Designing a minibinder for a DUF3421 protein from Zophobas morio

An arginine, flexible and positively charged, sits beside a proline on a short helix of the target, a DUF3421 domain-containing protein from Zophobas morio. Around it, strands and loops mix hydrophobic and acidic side chains. Nobody has measured binding here: every structure and outcome below is a computed prediction.

The target, possibly one domain of the full protein: MTSPICLYRWVDACITDEKIPDTAFQIGTNVHGHAIYVGRAYFEDALCPIQVIPAQKRAYLGQNGKEYAVEKFEILCLNQFKWVPSHDGVVLPGALPGGRNKVGVPTFVGRVFAEGSCVVGTIHPRYEVCFYPHKGKSLETNKHEALLCLFYEE

The starting binder, 65 residues long: MSEVDRYARMQRALLEVLRLIEAGREDEAAALMREHGVSIEDYRLHSMQFIDEEQELLEELFERQ

Here is the predicted structure of the unmutated complex.
Amino acid sequence: MTSPICLYRWVDACITDEKIPDTAFQIGTNVHGHAIYVGRAYFEDALCPIQVIPAQKRAYLGQNGKEYAVEKFEILCLNQFKWVPSHDGVVLPGALPGGRNKVGVPTFVGRVFAEGSCVVGTIHPRYEVCFYPHKGKSLETNKHEALLCLFYEE
Amino acid sequence: MSEVDRYARMQRALLEVLRLIEAGREDEAAALMREHGVSIEDYRLHSMQFIDEEQELLEELFERQ
């Protein structure tokens, strides 16, 4: 008898580290070909997904209409996954928990393509949107992808 | 209708059911749940987005059925 499990880890990291974990999950690249990774960090009592770009030595999130830089965070390590087209903050079975708001309501990891760049998003089912940082601002969209952590049988 | 659209409809229905429960309108919440054909299996597929207290409220409503 097999029990499917979803394997992922959040690993402590700092933007000044010379090396990220070998198993760090890359969501894509920006327009310059720089690898983009998923992280998370506490910000104003919420746990927020963040965008980590080691080649630029930047990690940041979008909130309150603005981008905010962070120096210490957790980076997502994930082996088995699927991006699924979604909309209006909808999550599907297997959605990877990405964080929570100030009162503990869960949020989920999303992906948004904006002007040719791949961007880490935060899916808020309660608000029916996905938030993402772009060009110094925090924007929202009703079209996005959801990250599913794939189960596999042993 | 796409699979995502089906999840969207169930998600919205569950959110409205929860709002009615929280307003003390449990009979209306149960009626809405029946109107949309929300099964316990549908709820379980969506439960990860609710906090423990909300899960308890929704699950209690299913037990009344």
């Amino acid at each position: 008898m097999t029990s499917p499990i979803c394997l992922y880890r959040w690993v402590d990291a700092c933007i000044t580290d010379e090396k990220i974990p070998d198993t760090a999950f890359q969501i894509g690249t920006n327009v310059h070909g720089h690898a983009i990774y998923v992280g998370r960090a506490y910000f104003e009592d919420a746990l927020c997904p963040i965008q980590v770009i080691p080649a630029q030595k930047r990690a940041y999130l979008g909130q309150n209409g603005k981008e905010y830089a962070v120096e210490k965070f957790e980076i997502l390590c994930l082996n088995q996954f699927k991006w699924v087209p979604s909309h209006d903050g909808v999550v599907l079975p297997g959605a990877l928990p990405g964080g929570r708001n100030k009162v503990g309501v869960p949020t989920f990891v999303g992906r948004v393509f904006a002007e040719g760049s791949c961007v880490v998003g935060t899916i808020h089912p309660r608000y029916e949107v996905c938030f993402y940082p772009h060009k110094g601002k925090s924007l929202e969209t009703n079209k996005h992808e959801a990250l599913l952590c794939l189960f596999y049988e042993e | 209708m796409s699979e995502v659209d089906r999840y969207a409809r169930m998600q919205r229905a569950l959110l409205e059911v929860l709002r009615l429960i929280e307003a003390g309108r449990e009979d209306e919440a149960a009626a809405l749940m029946r109107e949309h054909g929300v099964s316990i299996e549908d709820y379980r597929l969506h439960s990860m987005q609710f906090i423990d207290e909300e899960q308890e409220l929704l699950e209690e409503l299913f037990e009344r059925q």

At the start, the binder's first helix lies along the target from S86 to P93 and reaches its R126 and E128. A binder loop meets the target's V105, F108 and P125, while binder E54 forms a salt bridge with R126. Each step makes one or two replacements in the parent, meaning the best design so far, and is judged against it.

Step 1. For the variant with S to P at position 47, binding to the target probably improves. Neither residue makes steady contact from this loop position, but nearby contacts shift: binder E3 gains target L92 and binder A8 gains target V90, while binder Y7 and V4 lose those respective partners. Proline restricts the backbone, so it may help by shaping the loop. This variant becomes the parent.

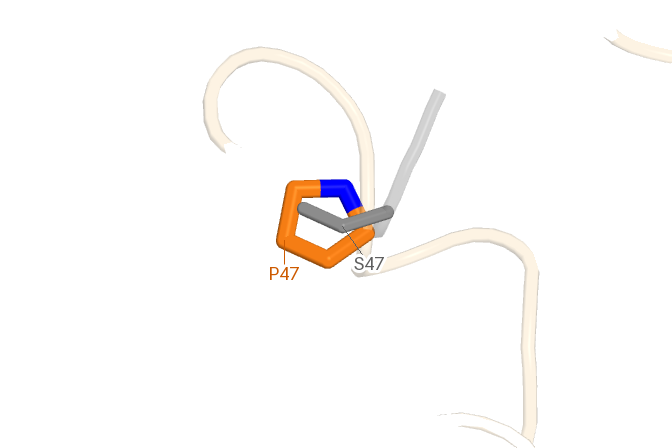
S to P at position 47, with the old side chain gray and the new one orange; target residues, blue in these close-ups, are too distant to appear. The close-ups each come from a single predicted structure, whose polar contacts are dashed; the text goes by what most predictions agree on, which may be fewer bonds.

Step 2. When it comes to Q to K at position 11 with L to V at position 45, predicted binding gets worse. Q11, on the first helix, rests against target V90 and P125. Lysine hydrogen-bonds to the P125 backbone and pairs with target E128, but leaves V90. V45, on the third helix, keeps leucine's contact with target P93. A new salt bridge is thus no guarantee of progress, and the parent stays.

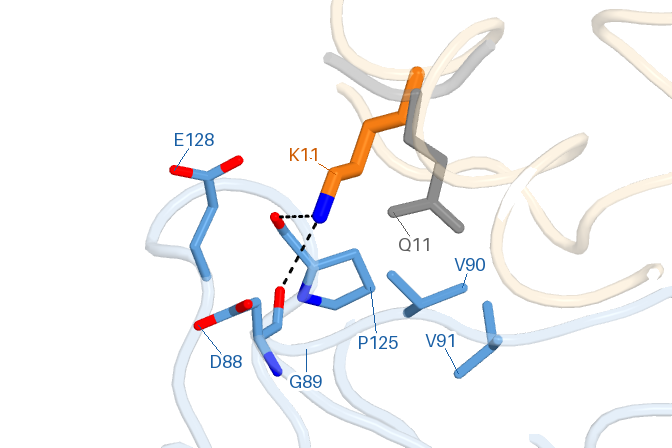
Q to K at position 11, near target V90, P125 and E128.

Step 3. If the binder takes on Q to I at position 11, its engagement with the target will likely be severely impaired. No reliable bound arrangement emerges, and this replacement alone is responsible. Isoleucine might seem suited to target V90 and P125, but it branches near the backbone and lacks glutamine's polar tip. Either difference could spoil the fit, and Q11 stays.

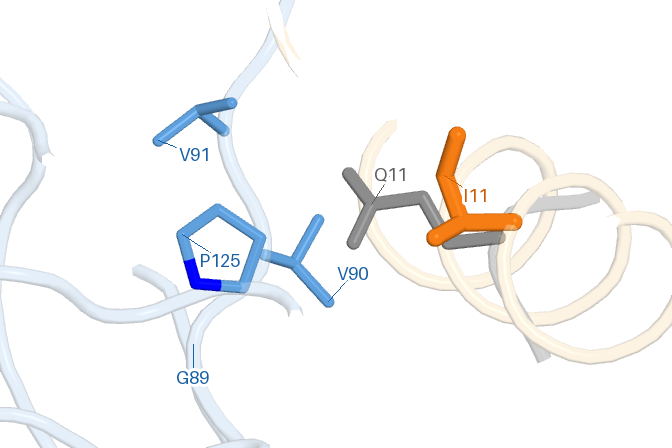
Q to I at position 11, beside target G89, V90, V91 and P125.

Step 4. For L to D at position 15 with F to V at position 50, binding probably deteriorates sharply. In the parent, L15 lies against target R126 and E128, while the loop's F50 only grazes target P106. The variant cannot be placed with confidence and is dropped. Repulsion between aspartate and E128 is plausible, although the smaller residue at 50 may contribute.

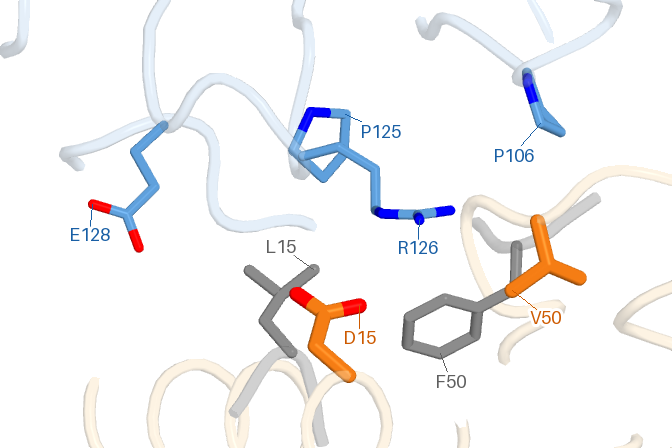
L to D at position 15 and F to V at position 50, with target P106, P125, R126 and E128.

Step 5. With M to Q at position 48 and E to T at position 54, predicted binding gets much worse. The parent's M48 leans on target P97 and F108, and E54, on the fourth helix, pairs with target R126. The replacements make a hydrophobic contact polar and remove a complementary charge. No convincing complex forms, so neither is kept.

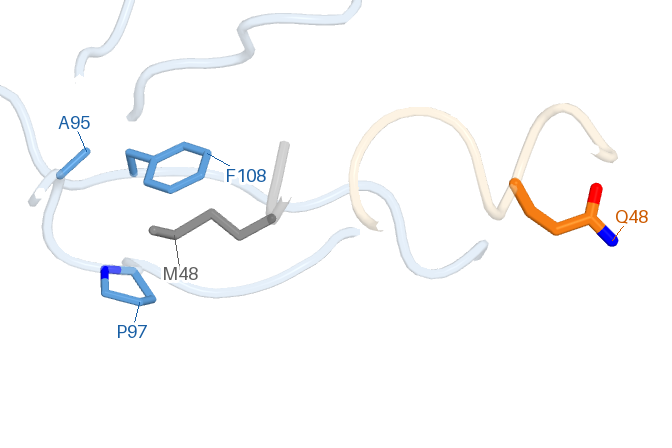
M to Q at position 48, overlaid on the parent's pose near target A95, P97 and F108.

Step 6. If the binder takes on M to Q at position 48 and E to S at position 54, engagement will likely be greatly impaired. Again the placement is uncertain and the parent stays. Serine, like threonine, cannot form a salt bridge with target R126. Because both variants share Q48, we cannot tell which position matters more.

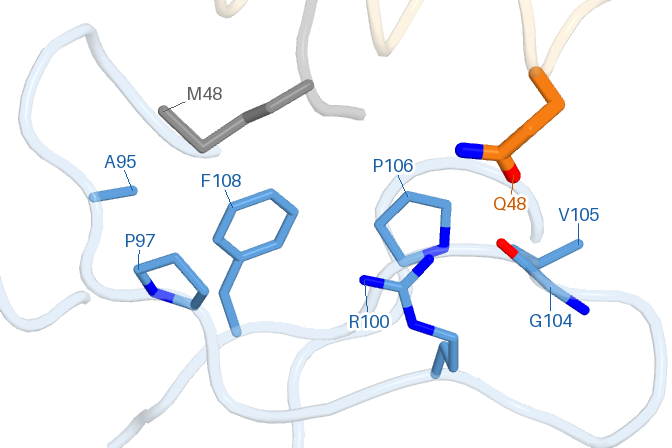
M to Q at position 48, overlaid on the parent's pose near target P97, V105, P106 and F108.

Step 7. For Y to W at position 7 with Q to M at position 11, binding probably deteriorates. The larger ring on the first helix adds target L92 to tyrosine's contact with P93. Methionine, however, keeps target P125 without V90, and binder L15 loses target R126 and E128. The extra ring contact apparently fails to offset these losses, and the pair is discarded.

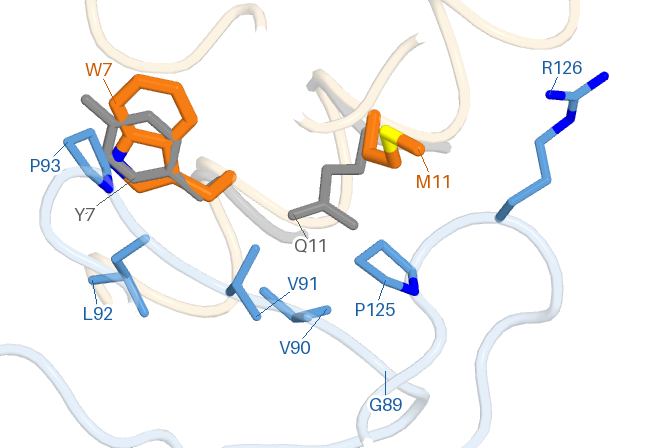
Y to W at position 7 and Q to M at position 11, facing target V90, L92, P93 and P125.

Step 8. When it comes to E to L at position 3 with E to D at position 54, predicted binding gets worse. E3 rests on target L92, which leucine only brushes. Aspartate keeps the charge at 54 but loses the salt bridge to target R126, presumably because it is one carbon shorter. Binder R12 also loses its pairing with target E128. Both glutamates stay.

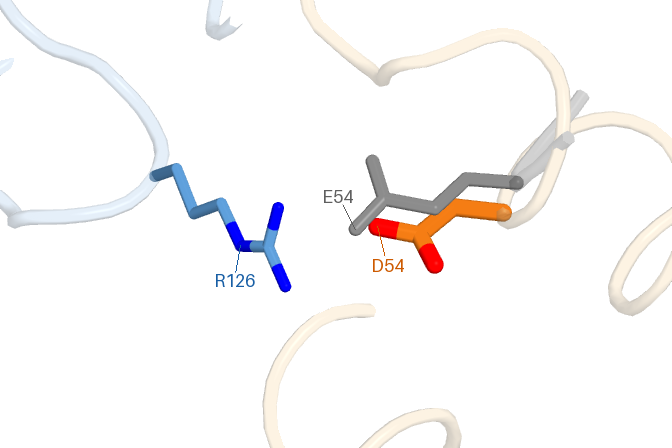
E to D at position 54, beside target R126.

Step 9. If the binder takes on E to V at position 3 and R to M at position 12, engagement will likely be badly impaired. No dependable complex appears, and the parent stays. Valine has less reach toward target L92, and methionine cannot reproduce R12's salt bridge with target E128. The lost charge is a reasonable suspect, but it is not tested alone.

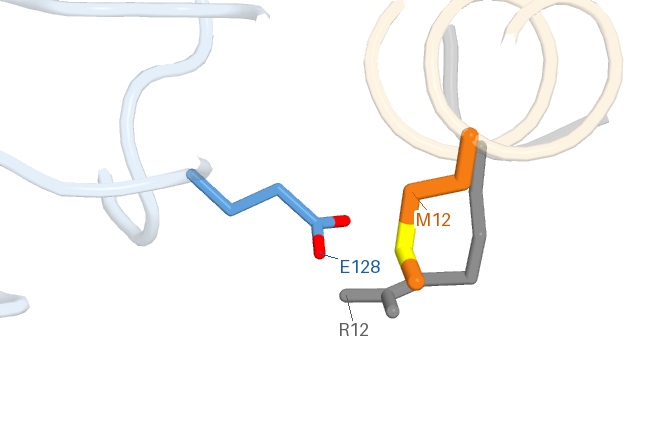
R to M at position 12, overlaid on the parent's pose beside target E128.

Step 10. For L to Y at position 15 with I to L at position 51, binding probably persists about unchanged. Tyrosine retains target R126 and trades E128 for P125. In the loop, leucine meets target G104 and V105 just as isoleucine does. Both positions seem to tolerate these uncharged alternatives, but without a gain the parent stays.

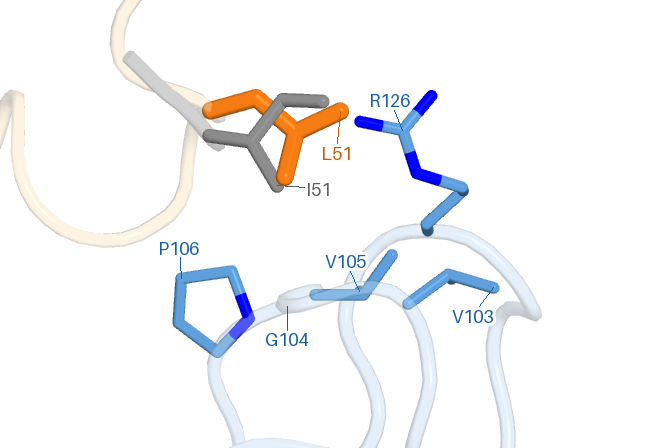
I to L at position 51, near target G104, V105 and P106.

Step 11. With L to Q at position 45 and E to K at position 54, predicted binding gets worse. Glutamine gives up leucine's hydrophobic contact with target P93. Lysine puts a positive charge where glutamate paired with target R126, and makes no lasting contact. Either loss could explain the decline, and neither replacement is retained.

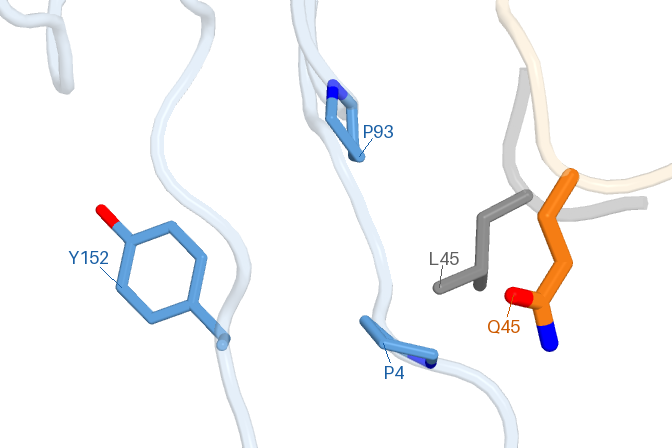
L to Q at position 45, near target P4, P93 and Y152.

Step 12. If the binder takes on L to N at position 15 and M to L at position 33, engagement will likely be enhanced. Where leucine simply rested against the target, asparagine hydrogen-bonds to the P125 backbone and to E128 while still touching R126. Binder Q11 gains a bond to the target's D88 backbone, and binder P47 reaches target V91 and L92, although binder R12 loses E128. Position 33, on the second helix, has no steady contact either way. The amide is the likelier cause, but it is not tested alone. Both replacements enter the parent.

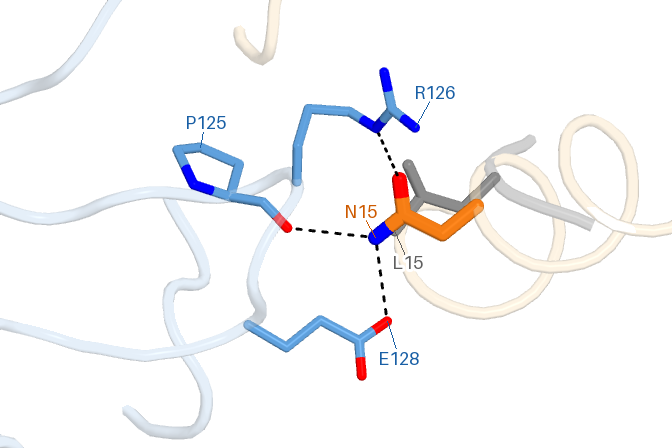
L to N at position 15, beside target P125, R126 and E128.

Step 13. For Q to W at position 11, binding probably deteriorates greatly. Q11 now hydrogen-bonds to the target backbone at D88 and P125 while nestling against V90 and P125. Tryptophan loses all of this and merely skims target V91. Binder N15 loses its hydrogen bonds too, and new salt bridges from binder R12 do not compensate. The ring seems too bulky for this spot, so Q11 stays.

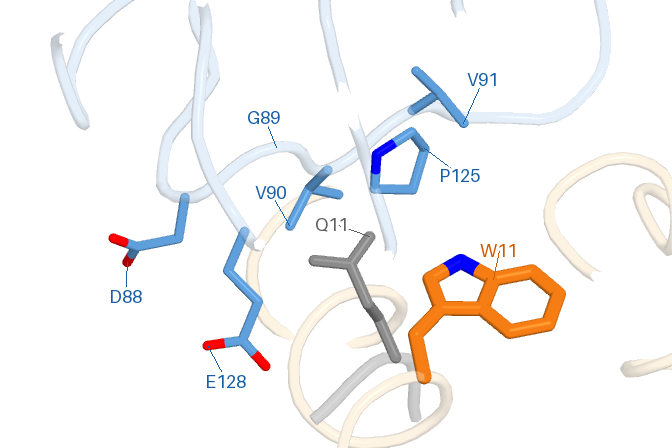
Q to W at position 11, among target D88, V90, V91 and P125.

Step 14. When it comes to Y to L at position 7 with M to A at position 48, predicted binding gets worse. Leucine touches target L92 instead of P93. M48, which in this parent lies against target P125 and R126, shrinks to an alanine that hardly reaches target P106 and F108. Binder Q11 also loses its bond to target D88. Smaller side chains may leave the interface underfilled, and the parent stays.

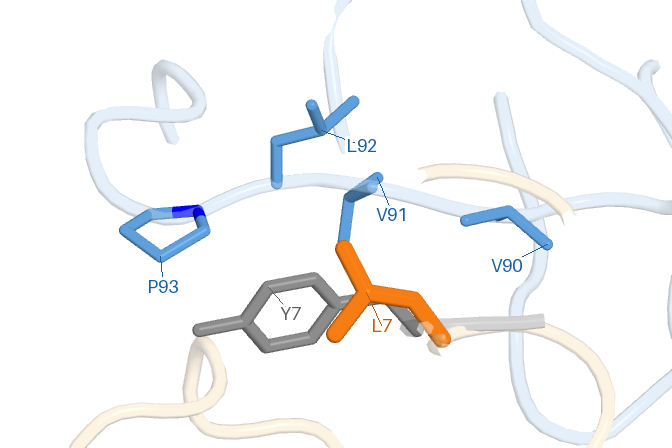
Y to L at position 7, near target V90, V91, L92 and P93.

Step 15. If the binder takes on Y to D at position 7 and A to Q at position 8, engagement will likely be impaired. Aspartate leaves target P93 for L92, setting a charge against a hydrophobic side chain, while glutamine keeps alanine's contact with target V90. Binder Q11 loses V90 and its backbone hydrogen bonds, suggesting that the helix sits less well. The pair is dropped.

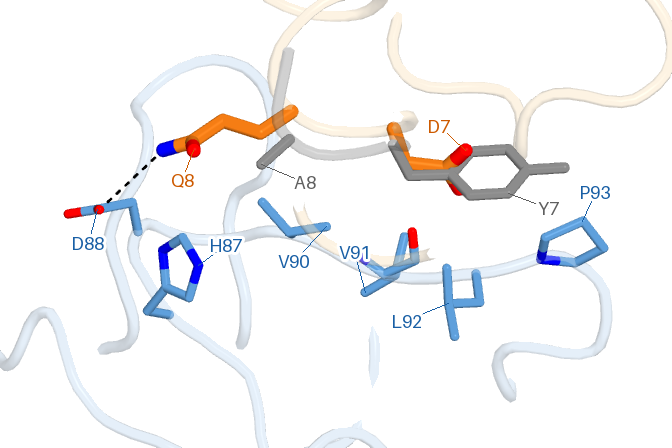
Y to D at position 7 and A to Q at position 8, near target V90, L92 and P93.

Step 16. For N to E at position 15 with L to Q at position 18, binding probably deteriorates steeply. The variant finds no credible position and is set aside. Glutamate cannot donate the hydrogen bonds that N15 offers to the target's P125 backbone and E128, and may repel the latter. This echoes the aspartate of step 4, though the loss of L18, lightly touching target R126, may also matter.

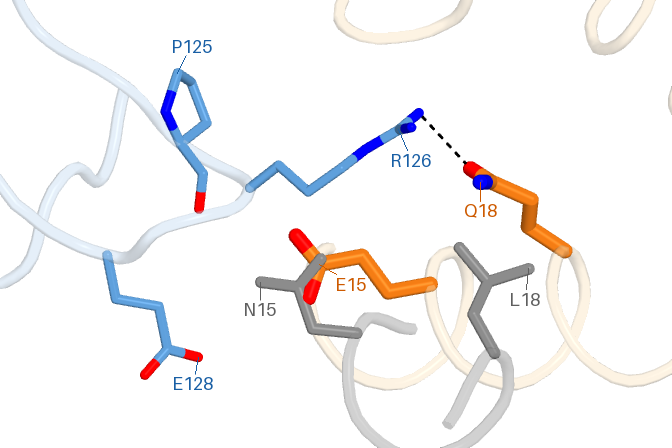
N to E at position 15 and L to Q at position 18, beside target P125, R126 and E128.

Step 17. With L to V at position 32 and H to L at position 46, predicted binding gets much better. Position 32, on the second helix, has no steady target contact before or after. The loop's H46 just grazes target V91, and leucine holds no contact there. The contacts do not explain the gain, which might come from the binder's internal packing or loop shape. Both replacements join the parent.

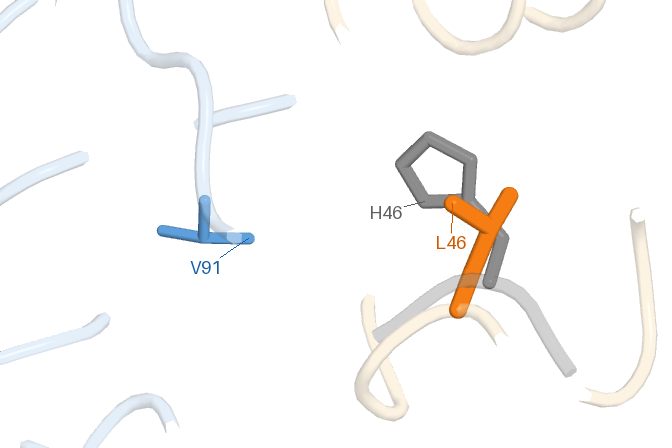
H to L at position 46, near target V91.

Step 18. If the binder takes on Q to F at position 11 and P to A at position 47, engagement will likely be impaired. Phenylalanine touches target P125 and R126 but cannot make Q11's hydrogen bonds to the backbone of D88, G89 and P125. P47 by now sits against target V91, L92, P93, A95 and F108, a hydrophobic patch that alanine abandons. Binder N15's bonding suffers as well, and the parent stays.

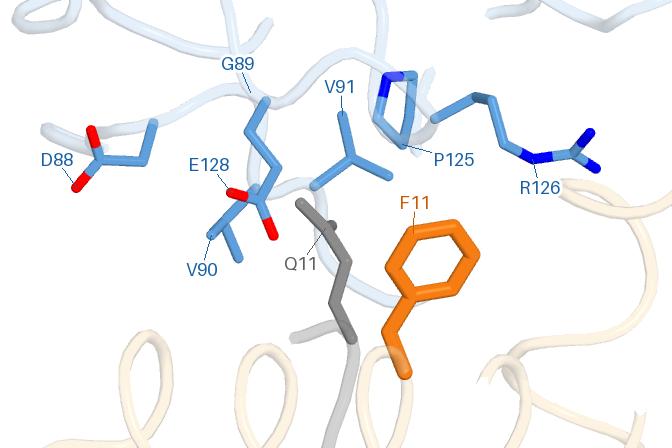
Q to F at position 11, among target D88, G89, V90, P125 and R126.

Step 19. For Q to M at position 49 with I to S at position 51, binding probably persists much as before. Methionine keeps target P125 and adds F108, while serine keeps target V105 but loses G104. Target R126 gains a salt bridge with binder E22 and loses its hydrogen bond with binder N15. These changes may roughly cancel, and neither replacement is kept.

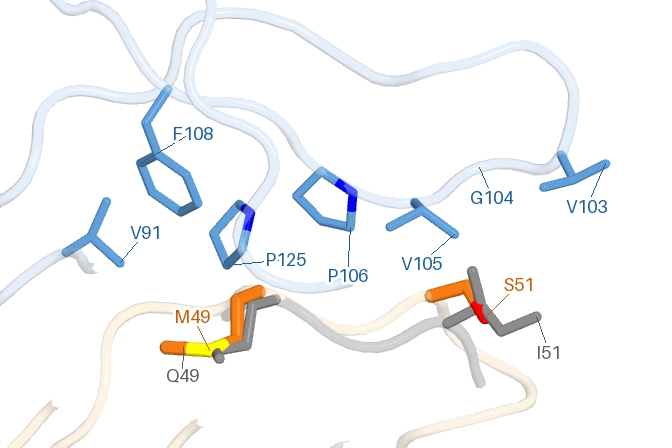
Q to M at position 49 and I to S at position 51, near target G104, V105, F108 and P125.

The best design is the one from step 17, carrying N15, V32, L33, L46 and P47. Its modelled interface is confident, and it is predicted to bind far better than the start.

The final binder: MSEVDRYARMQRALNEVLRLIEAGREDEAAAVLREHGVSIEDYRLLPMQFIDEEQELLEELFERQ

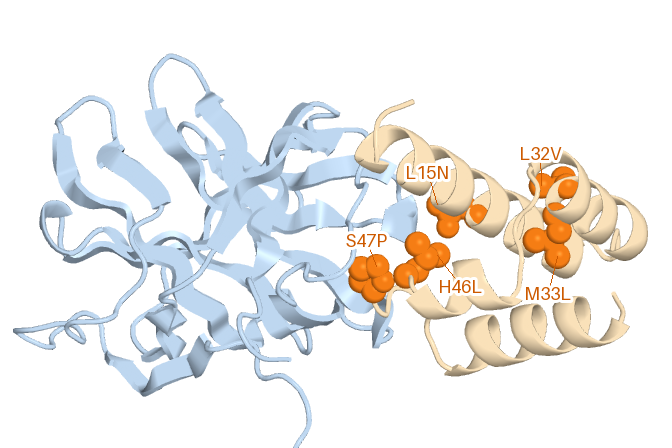
The whole final complex, with the target pale blue, the binder pale orange and side chains that differ from the start as orange spheres.

The predictions favor neutral amides at the center of this interface. Binder Q11 bonds to the target backbone at D88, G89 and P125, and binder N15 links target P125, R126 and E128. Around them, the favored design has an aromatic Y7 over target L92 and P93, and a proline at 47 against the hydrophobic patch from target V91 to F108. At the edges, binder R12 pairs with target D88, and binder E54 has the charge and length to meet target R126. Binder V32 and L46 are worth keeping together despite lacking steady contacts, while positions 49 and 51 appear more forgiving.

The predictions argue most firmly against replacing Q11, since every alternative tried fares worse, including two tested alone. On evidence from paired replacements, they also disfavor an acid at 15, a shorter or positive side chain at 54, loss of the charge at 12, and small or polar substitutes for Y7 and M48.